Scientist: A lysine on one of the target's helices sits among the antibody's acidic and aromatic side chains. The target is a fungal molybdopterin synthase sulfur carrier subunit.

Its sequence is: MPHFTVLYFASAKDASKTDSDKFEWVEGITSQDLSQLLLDRHPALATVLKTSMFAVNMEYMDQDQAWTVQPGDEIAIIPPVSGG

The starting Fv is: VH: QVQLQQSGAELMKPGASVKISCKATGYTSPLNFMEWVKQRPGHGLEWIGEIDMYDLVPHYNEKFKGKATFTADKSSNTAYMQLSSLTSEDSAVYYCARELVFNGNQIMYWGQGTSVTVSS VL: DIKMTQSPSSMYASLGERVTITCKASQDIYRFLNWFQQKPGKSPKTLIYRASKLMDGVPSRFSGSGSGQDYSLTISSLEYEDMGIYYCLQNLALPYTFGSGTKLEIK

Here is the predicted structure of the unmutated complex.
Amino acid sequence: MPHFTVLYFASAKDASKTDSDKFEWVEGITSQDLSQLLLDRHPALATVLKTSMFAVNMEYMDQDQAWTVQPGDEIAIIPPVSGG
Amino acid sequence: QVQLQQSGAELMKPGASVKISCKATGYTSPLNFMEWVKQRPGHGLEWIGEIDMYDLVPHYNEKFKGKATFTADKSSNTAYMQLSSLTSEDSAVYYCARELVFNGNQIMYWGQGTSVTVSS
Amino acid sequence: DIKMTQSPSSMYASLGERVTITCKASQDIYRFLNWFQQKPGKSPKTLIYRASKLMDGVPSRFSGSGSGQDYSLTISSLEYEDMGIYYCLQNLALPYTFGSGTKLEIK
């Protein structure tokens, strides 16, 4: 069964109380579906996600457009930091 | 597109309570919030608070705790703000604004406003 | 609370003039700054989000810039329809806080 991984940094790690989660991958999962999955598992992430960026396999994603999750992706939740 | 329809103007007596509705239609996000904003003549915009439309948890500006109460009906995508113990200081236009979040971008769409007038 | 200091409070400008309005936050807000326009008798309208991103349907003469604590809204060539009050808002942290507004009048 294919999976993808979410990695939590800084206040995202504090809100989720874990370093990472593993999710089942289903074809067609978008960045919006991902937000839903994260909220379902960790409701405390809501305020952190308001201001967090996603990085997929160490590359920041375009904040203006939805993107799709691929099997085996490692998706980082990155709250705001200076120097970006 | 995103549209917000607020309930109509209210003429109220001091000490009464009023409930303003704000119905949202159109495109959405799992991360969506209804913001509430007060505008008095000659005063700027003042954030009253918000309600998370996912889990219905409200967050209030401390200045409005005890004055404003937020509720919502997820099935109709409608948010409500109740103002209690009305005084002349509560006479204002009240806006709802829908905040949709995409990848840390927070985009606000404004309702048309609801005028509340508290008679002296 | 994050304080937003907006300036000027009001201004007169001529058609075609370049107009700049500024907001200063009391701390770094990481570009979580919005600009709204309110025309007389109307509700606010979002012009710019995330400091520099232009809402669909907003004329390209509007632009936003800044980072850290210092942000600005620029109208490259003023038009009659731009008259109104402009507000900034930080939406990094609760409570959200607005600037005091800038009333833009045309000579």

Colleague: That lysine is K50. Target residues have no prefix, while H: and L: mark the heavy and light chains, each numbered sequentially. Every structure, gain, loss and neutral effect here is a computational estimate, not a measurement.

Scientist: What's the likely effect of F to G at position H:33 with Q to H at H:106?

Colleague: Likely a large loss in binding. H:F33 rests against K50, while H:Q106 only grazes K50 and T51. The mutant has no reliable placement, perhaps because glycine leaves the lysine's hydrocarbon stem uncovered.

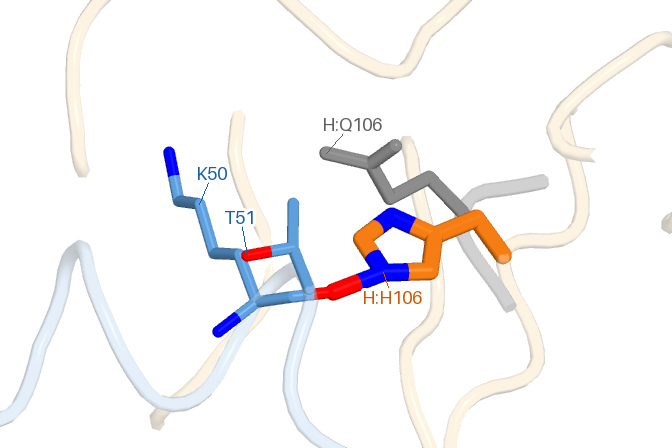
Q to H at H:106 near K50 and T51, with the old side chain gray, the new orange and target residues blue. Only one of the repeated predictions is pictured each time, with dashes for its possible hydrogen bonds; the text counts only contacts that most of the models share.

Scientist: Is binding enhanced by L to Q at H:31 with N to R at H:103?

Colleague: No, it's predicted to be greatly diminished. H:L31 contacts L39 and L49, and H:N103 hydrogen-bonds to Q63 and the backbone of D62. No dependable complex emerges. Glutamine may suit the leucines poorly, or arginine may be too bulky.

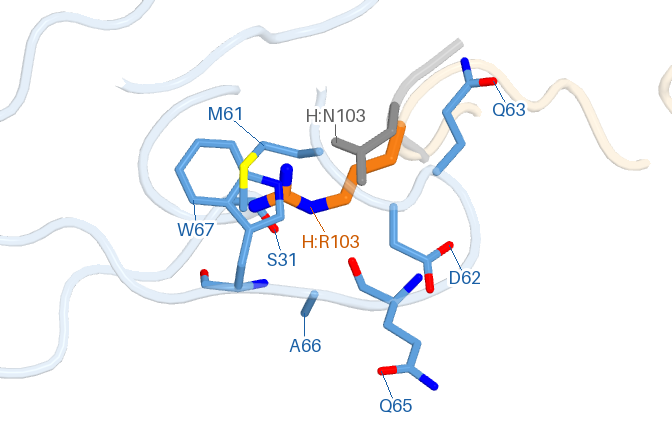
N to R at H:103, overlaid on the parent's pose, near S31, D62, Q63 and W67.

Scientist: What would you expect from N to D at H:105 with N to T at L:91?

Colleague: Expect roughly unchanged binding, so the parent stays. H:105 loses hydrogen bonds to D64 and the Q63 backbone, and L:R50 loses its bond to Q63. H:Y54 gains one to the D40 backbone, possibly compensating. L:91 just brushes T51 either way.

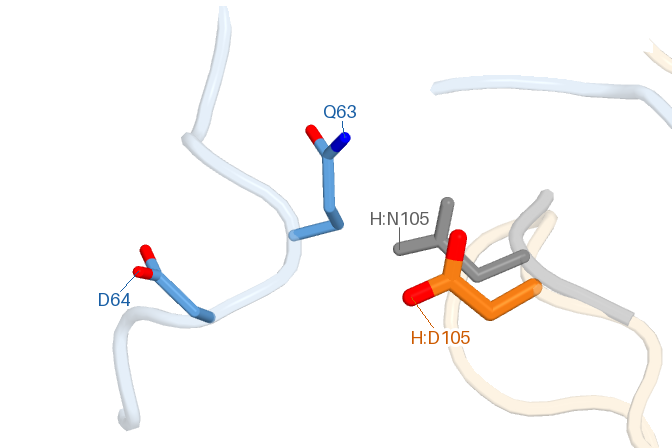
N to D at H:105 beside Q63 and D64.

Scientist: Is S to L at H:29 with L to Y at L:94 expected to enhance or reduce affinity?

Colleague: Expected to enhance it, and this becomes the parent. Both old side chains hardly reach the target. Now H:L29 lies against Q32 and L:Y94 against T47, although L:R50 loses its bond to Q63. Either larger residue may fill spare space.

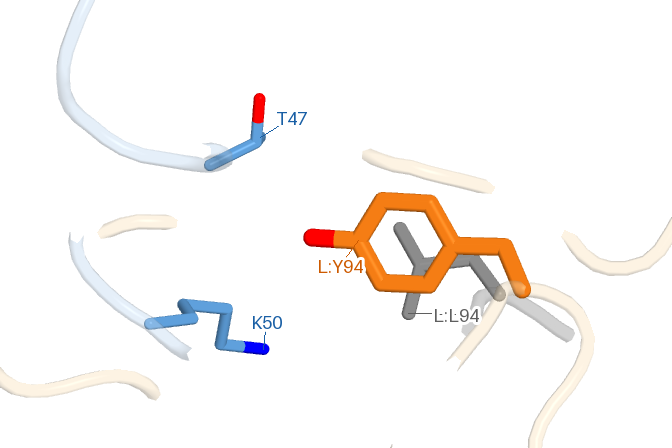
L to Y at L:94 beside T47 and K50.

Scientist: What's the likely effect of T to S at H:28 with Y to F at H:54?

Colleague: Likely a loss in binding. H:28 makes no lasting contact either way. H:F54 keeps L39 and adds Q36, but lacks the hydroxyl for hydrogen bonding to D40, which may be the cost in this parent.

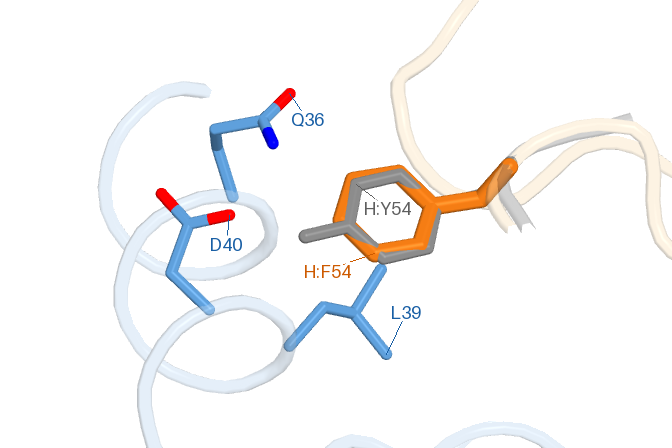
Y to F at H:54 beside Q36, L39 and D40.

Scientist: Is binding enhanced by F to L at H:102 with G to Q at H:104?

Colleague: No, it's predicted to be diminished. Leucine keeps S31 and Q32 but loses the ring's reach to Q65, A66 and W67. Glutamine adds contacts with T51, M53 and Q63, yet glycine's backbone bond to S52 disappears. Either loss could outweigh those additions.

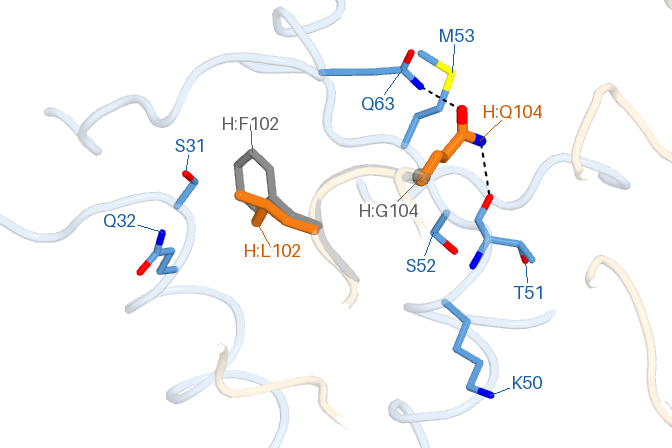
F to L at H:102 and G to Q at H:104, near S31, Q32, T51, S52, M53 and Q63.

Scientist: What would you expect from Y to G at H:27, F to W at H:33, F to S at L:32 and Y to D at L:94?

Colleague: Expect much weaker binding. In order, the parent's rings meet Q32, K50, both T51 and P80, and T47. The mutant can't be placed confidently. Removing so much aromatic surface is a plausible cause, but no replacement is isolated.

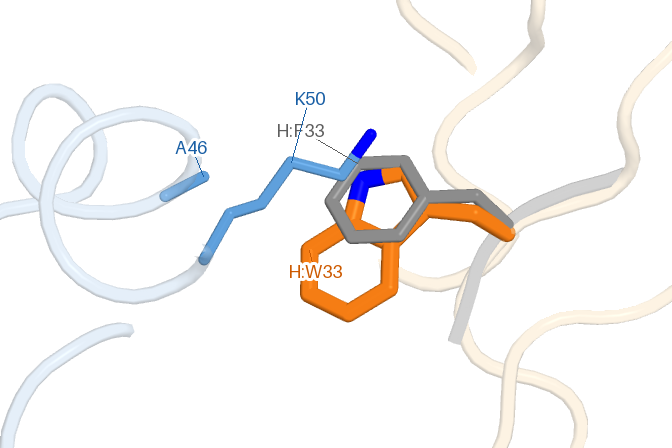
F to W at H:33, overlaid on the parent's pose, beside A46 and K50.

Scientist: Is Q to R at H:106 with Y to F at L:94 expected to enhance or reduce affinity?

Colleague: Expected to reduce it. Arginine lies against K50 as glutamine does, but its positive charge probably repels the lysine. L:94 also lets go of T47, H:F102 of Q65, and H:N103 of the D62 backbone.

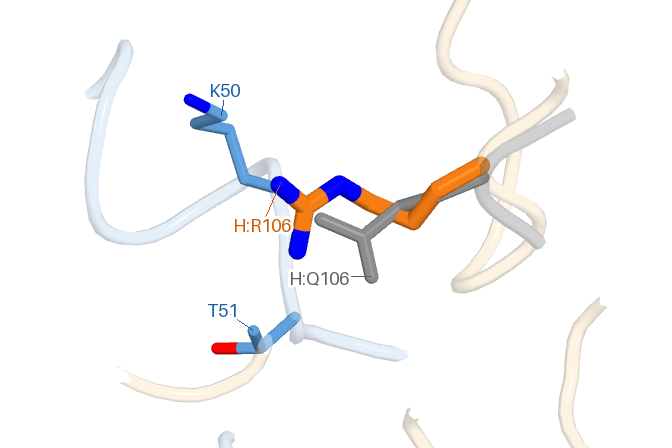
Q to R at H:106 beside K50 and T51.

Scientist: What's the likely effect of Y to L at H:54 with Y to H at L:94?

Colleague: Likely a loss in binding. Leucine touches Q36 and L39 but gives up the D40 bond. Histidine trades T47 packing for a hydrogen bond to K50. H:P30 and H:L31 also lose Q36 and A46, so looser helix packing may contribute.

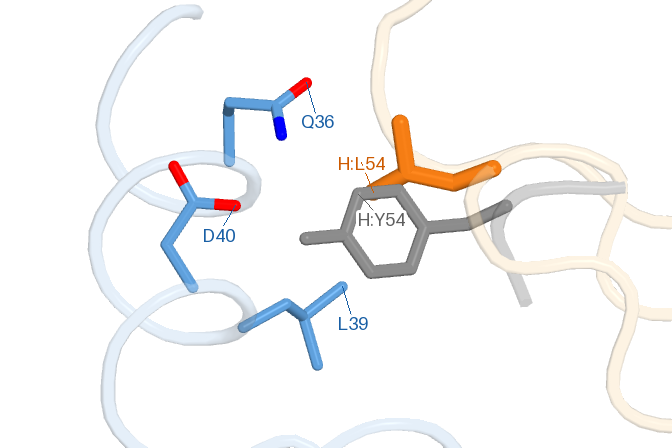
Y to L at H:54 beside Q36, L39 and D40.

Scientist: Is binding enhanced by A to T at L:51 with N to L at L:91?

Colleague: Yes, it's predicted to be enhanced, and both carry forward. The contacts don't explain why: before and after, L:51 has no stable contact and L:91 merely skims the target's T51.

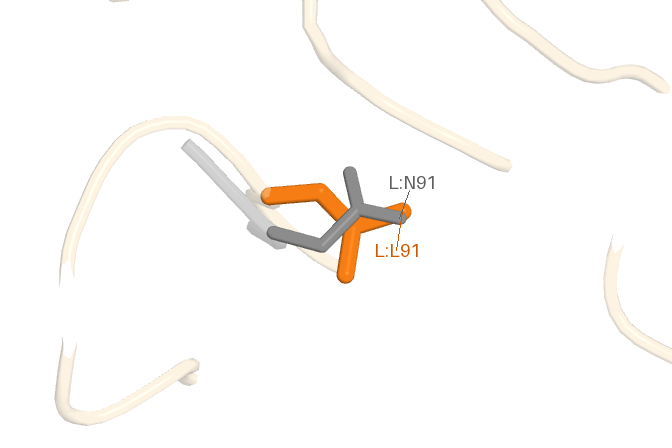
N to L at L:91, with no target residue near enough to draw.

Scientist: What would you expect from F to E at H:33, N to M at H:103, Y to F at L:30 and K to R at L:53?

Colleague: Expect far weaker binding. In the parent, these positions respectively cover K50, bond to the target's F54 backbone, lean on P80 and V81, and pair with D64. No trustworthy pose emerges. Losing the H:33 ring or the H:103 amide could be responsible.

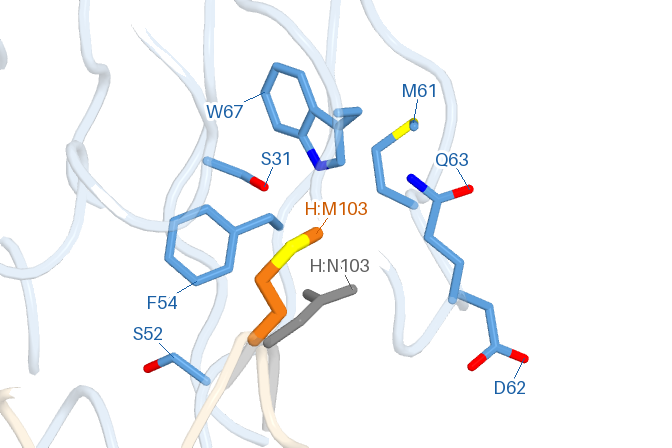
N to M at H:103 near the target's S52, F54, D62 and Q63.

Scientist: Are Y to F at H:54, D to N at H:55, E to L at H:99 and R to K at L:31 together expected to enhance or reduce affinity?

Colleague: Expected to enhance it, giving a new parent. H:F54 again trades D40 for Q36, while H:55 gains a hydrogen bond to the P43 backbone. L:31 still has no steady contact. K50 loses salt bridges to H:99 and H:E35. Burying clustered acids is costly, so removing one may help, but the credit can't be divided.

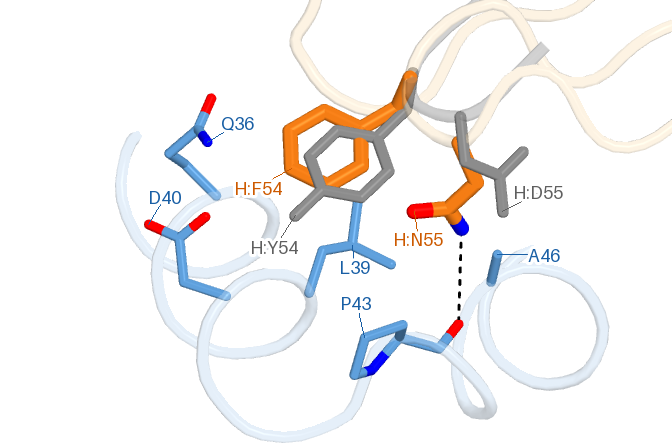
Y to F at H:54 and D to N at H:55, near Q36, L39, D40 and P43.

Scientist: What's the likely effect of P to F at H:30, H to Q at H:59, V to F at H:101 and D to S at L:28?

Colleague: Likely a large loss in binding. H:30 shifts from Q36 to D33, H:59 loses a faint touch on T47, and L:28 stays uninvolved. H:F101 reaches beyond K50 to L39 and L49, possibly crowding H:L31, which loses A46 and L49.

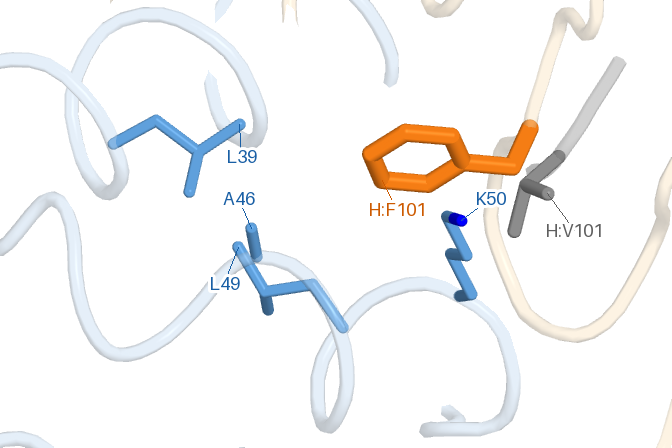
V to F at H:101 beside L39, A46, L49 and K50.

Scientist: Is binding enhanced by F to W at H:33 with F to I at H:54?

Colleague: No, it's predicted to be essentially unaltered, so the parent stays. Tryptophan keeps K50 and adds A46, while isoleucine keeps L39 and drops Q36. H:N55 loses its P43 bond. Gains and losses may cancel.

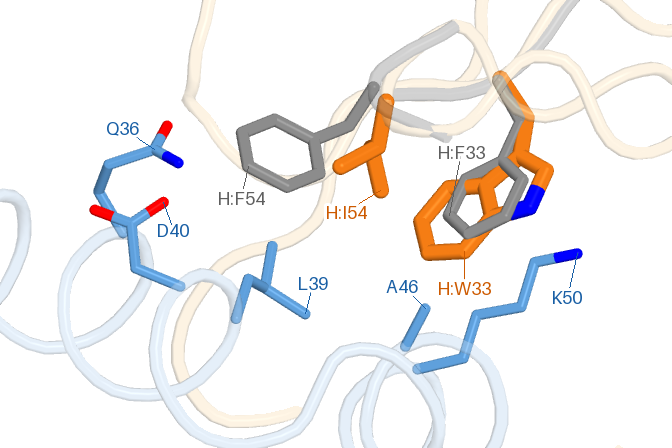
F to W at H:33 and F to I at H:54, near Q36, L39, A46 and K50.

Scientist: What would you expect from E to Q at H:50 with F to Q at L:32?

Colleague: Expect much weaker binding. H:E50 supplies the parent's remaining salt bridge to K50, and L:F32 lies on T51 and P80. The mutant finds no convincing fit, plausibly because glutamine offers neither the charge nor the ring.

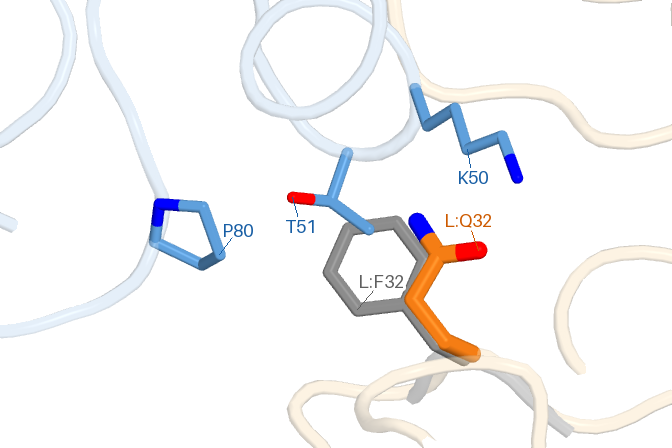
F to Q at L:32 beside K50, T51 and P80.

Scientist: Are M to P at H:53, F to I at H:102, N to Q at H:105 and Y to N at L:30 together expected to enhance or reduce affinity?

Colleague: Expected to reduce it. H:53 has no steady contact either way. H:102 leaves the target's S31, Q32 and F54 for D64, and H:105 bonds to D62 instead of Q63 and D64. L:30 loses its hold on P80 and V81. The missing rings may matter most.

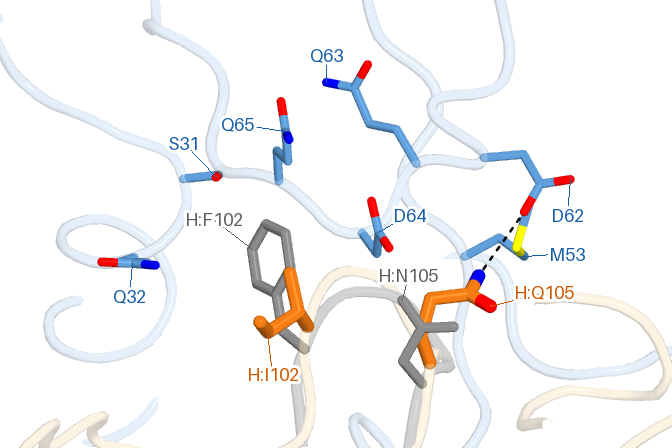
F to I at H:102 and N to Q at H:105, near S31, Q32, D62, Q63 and D64.

Scientist: Which design comes out best?

Colleague: The current parent, carrying H:L29, H:F54, H:N55, H:L99, L:K31, L:T51, L:L91 and L:Y94. Its predicted binding is far better than the starting design's, with moderate confidence in the interface.

Its sequence is: VH: QVQLQQSGAELMKPGASVKISCKATGYTLPLNFMEWVKQRPGHGLEWIGEIDMFNLVPHYNEKFKGKATFTADKSSNTAYMQLSSLTSEDSAVYYCARLLVFNGNQIMYWGQGTSVTVSS VL: DIKMTQSPSSMYASLGERVTITCKASQDIYKFLNWFQQKPGKSPKTLIYRTSKLMDGVPSRFSGSGSGQDYSLTISSLEYEDMGIYYCLQLLAYPYTFGSGTKLEIK

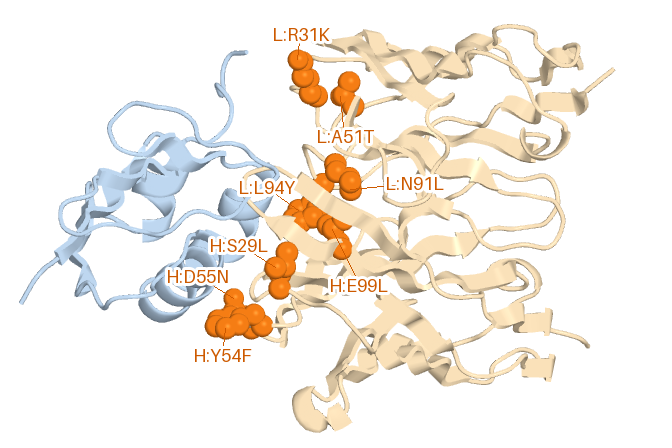
The final complex, with the target pale blue, the binder pale orange and replaced side chains as orange spheres.

Scientist: So what does this target want from a binder?

Colleague: The predictions favor surrounding K50 with an acid at H:50, a ring at H:33, neutral glutamine at H:106 and tyrosine at L:94, which also reaches T47. The acid at H:99 can go, at least in combination.

They also favor hydrophobic side chains at H:31 and H:54 against L39, and aromatics at H:102 against S31 and Q32 and at L:30 and L:32 around P80. H:N103 and H:G104 supply hydrogen bonds to the target's backbone.

They disfavor positive charge beside K50, stripping the rings that cover K50, S31 or P80, and extra bulk at H:101, H:103 or H:104. Every mutant combines replacements, so each of these preferences is an inference.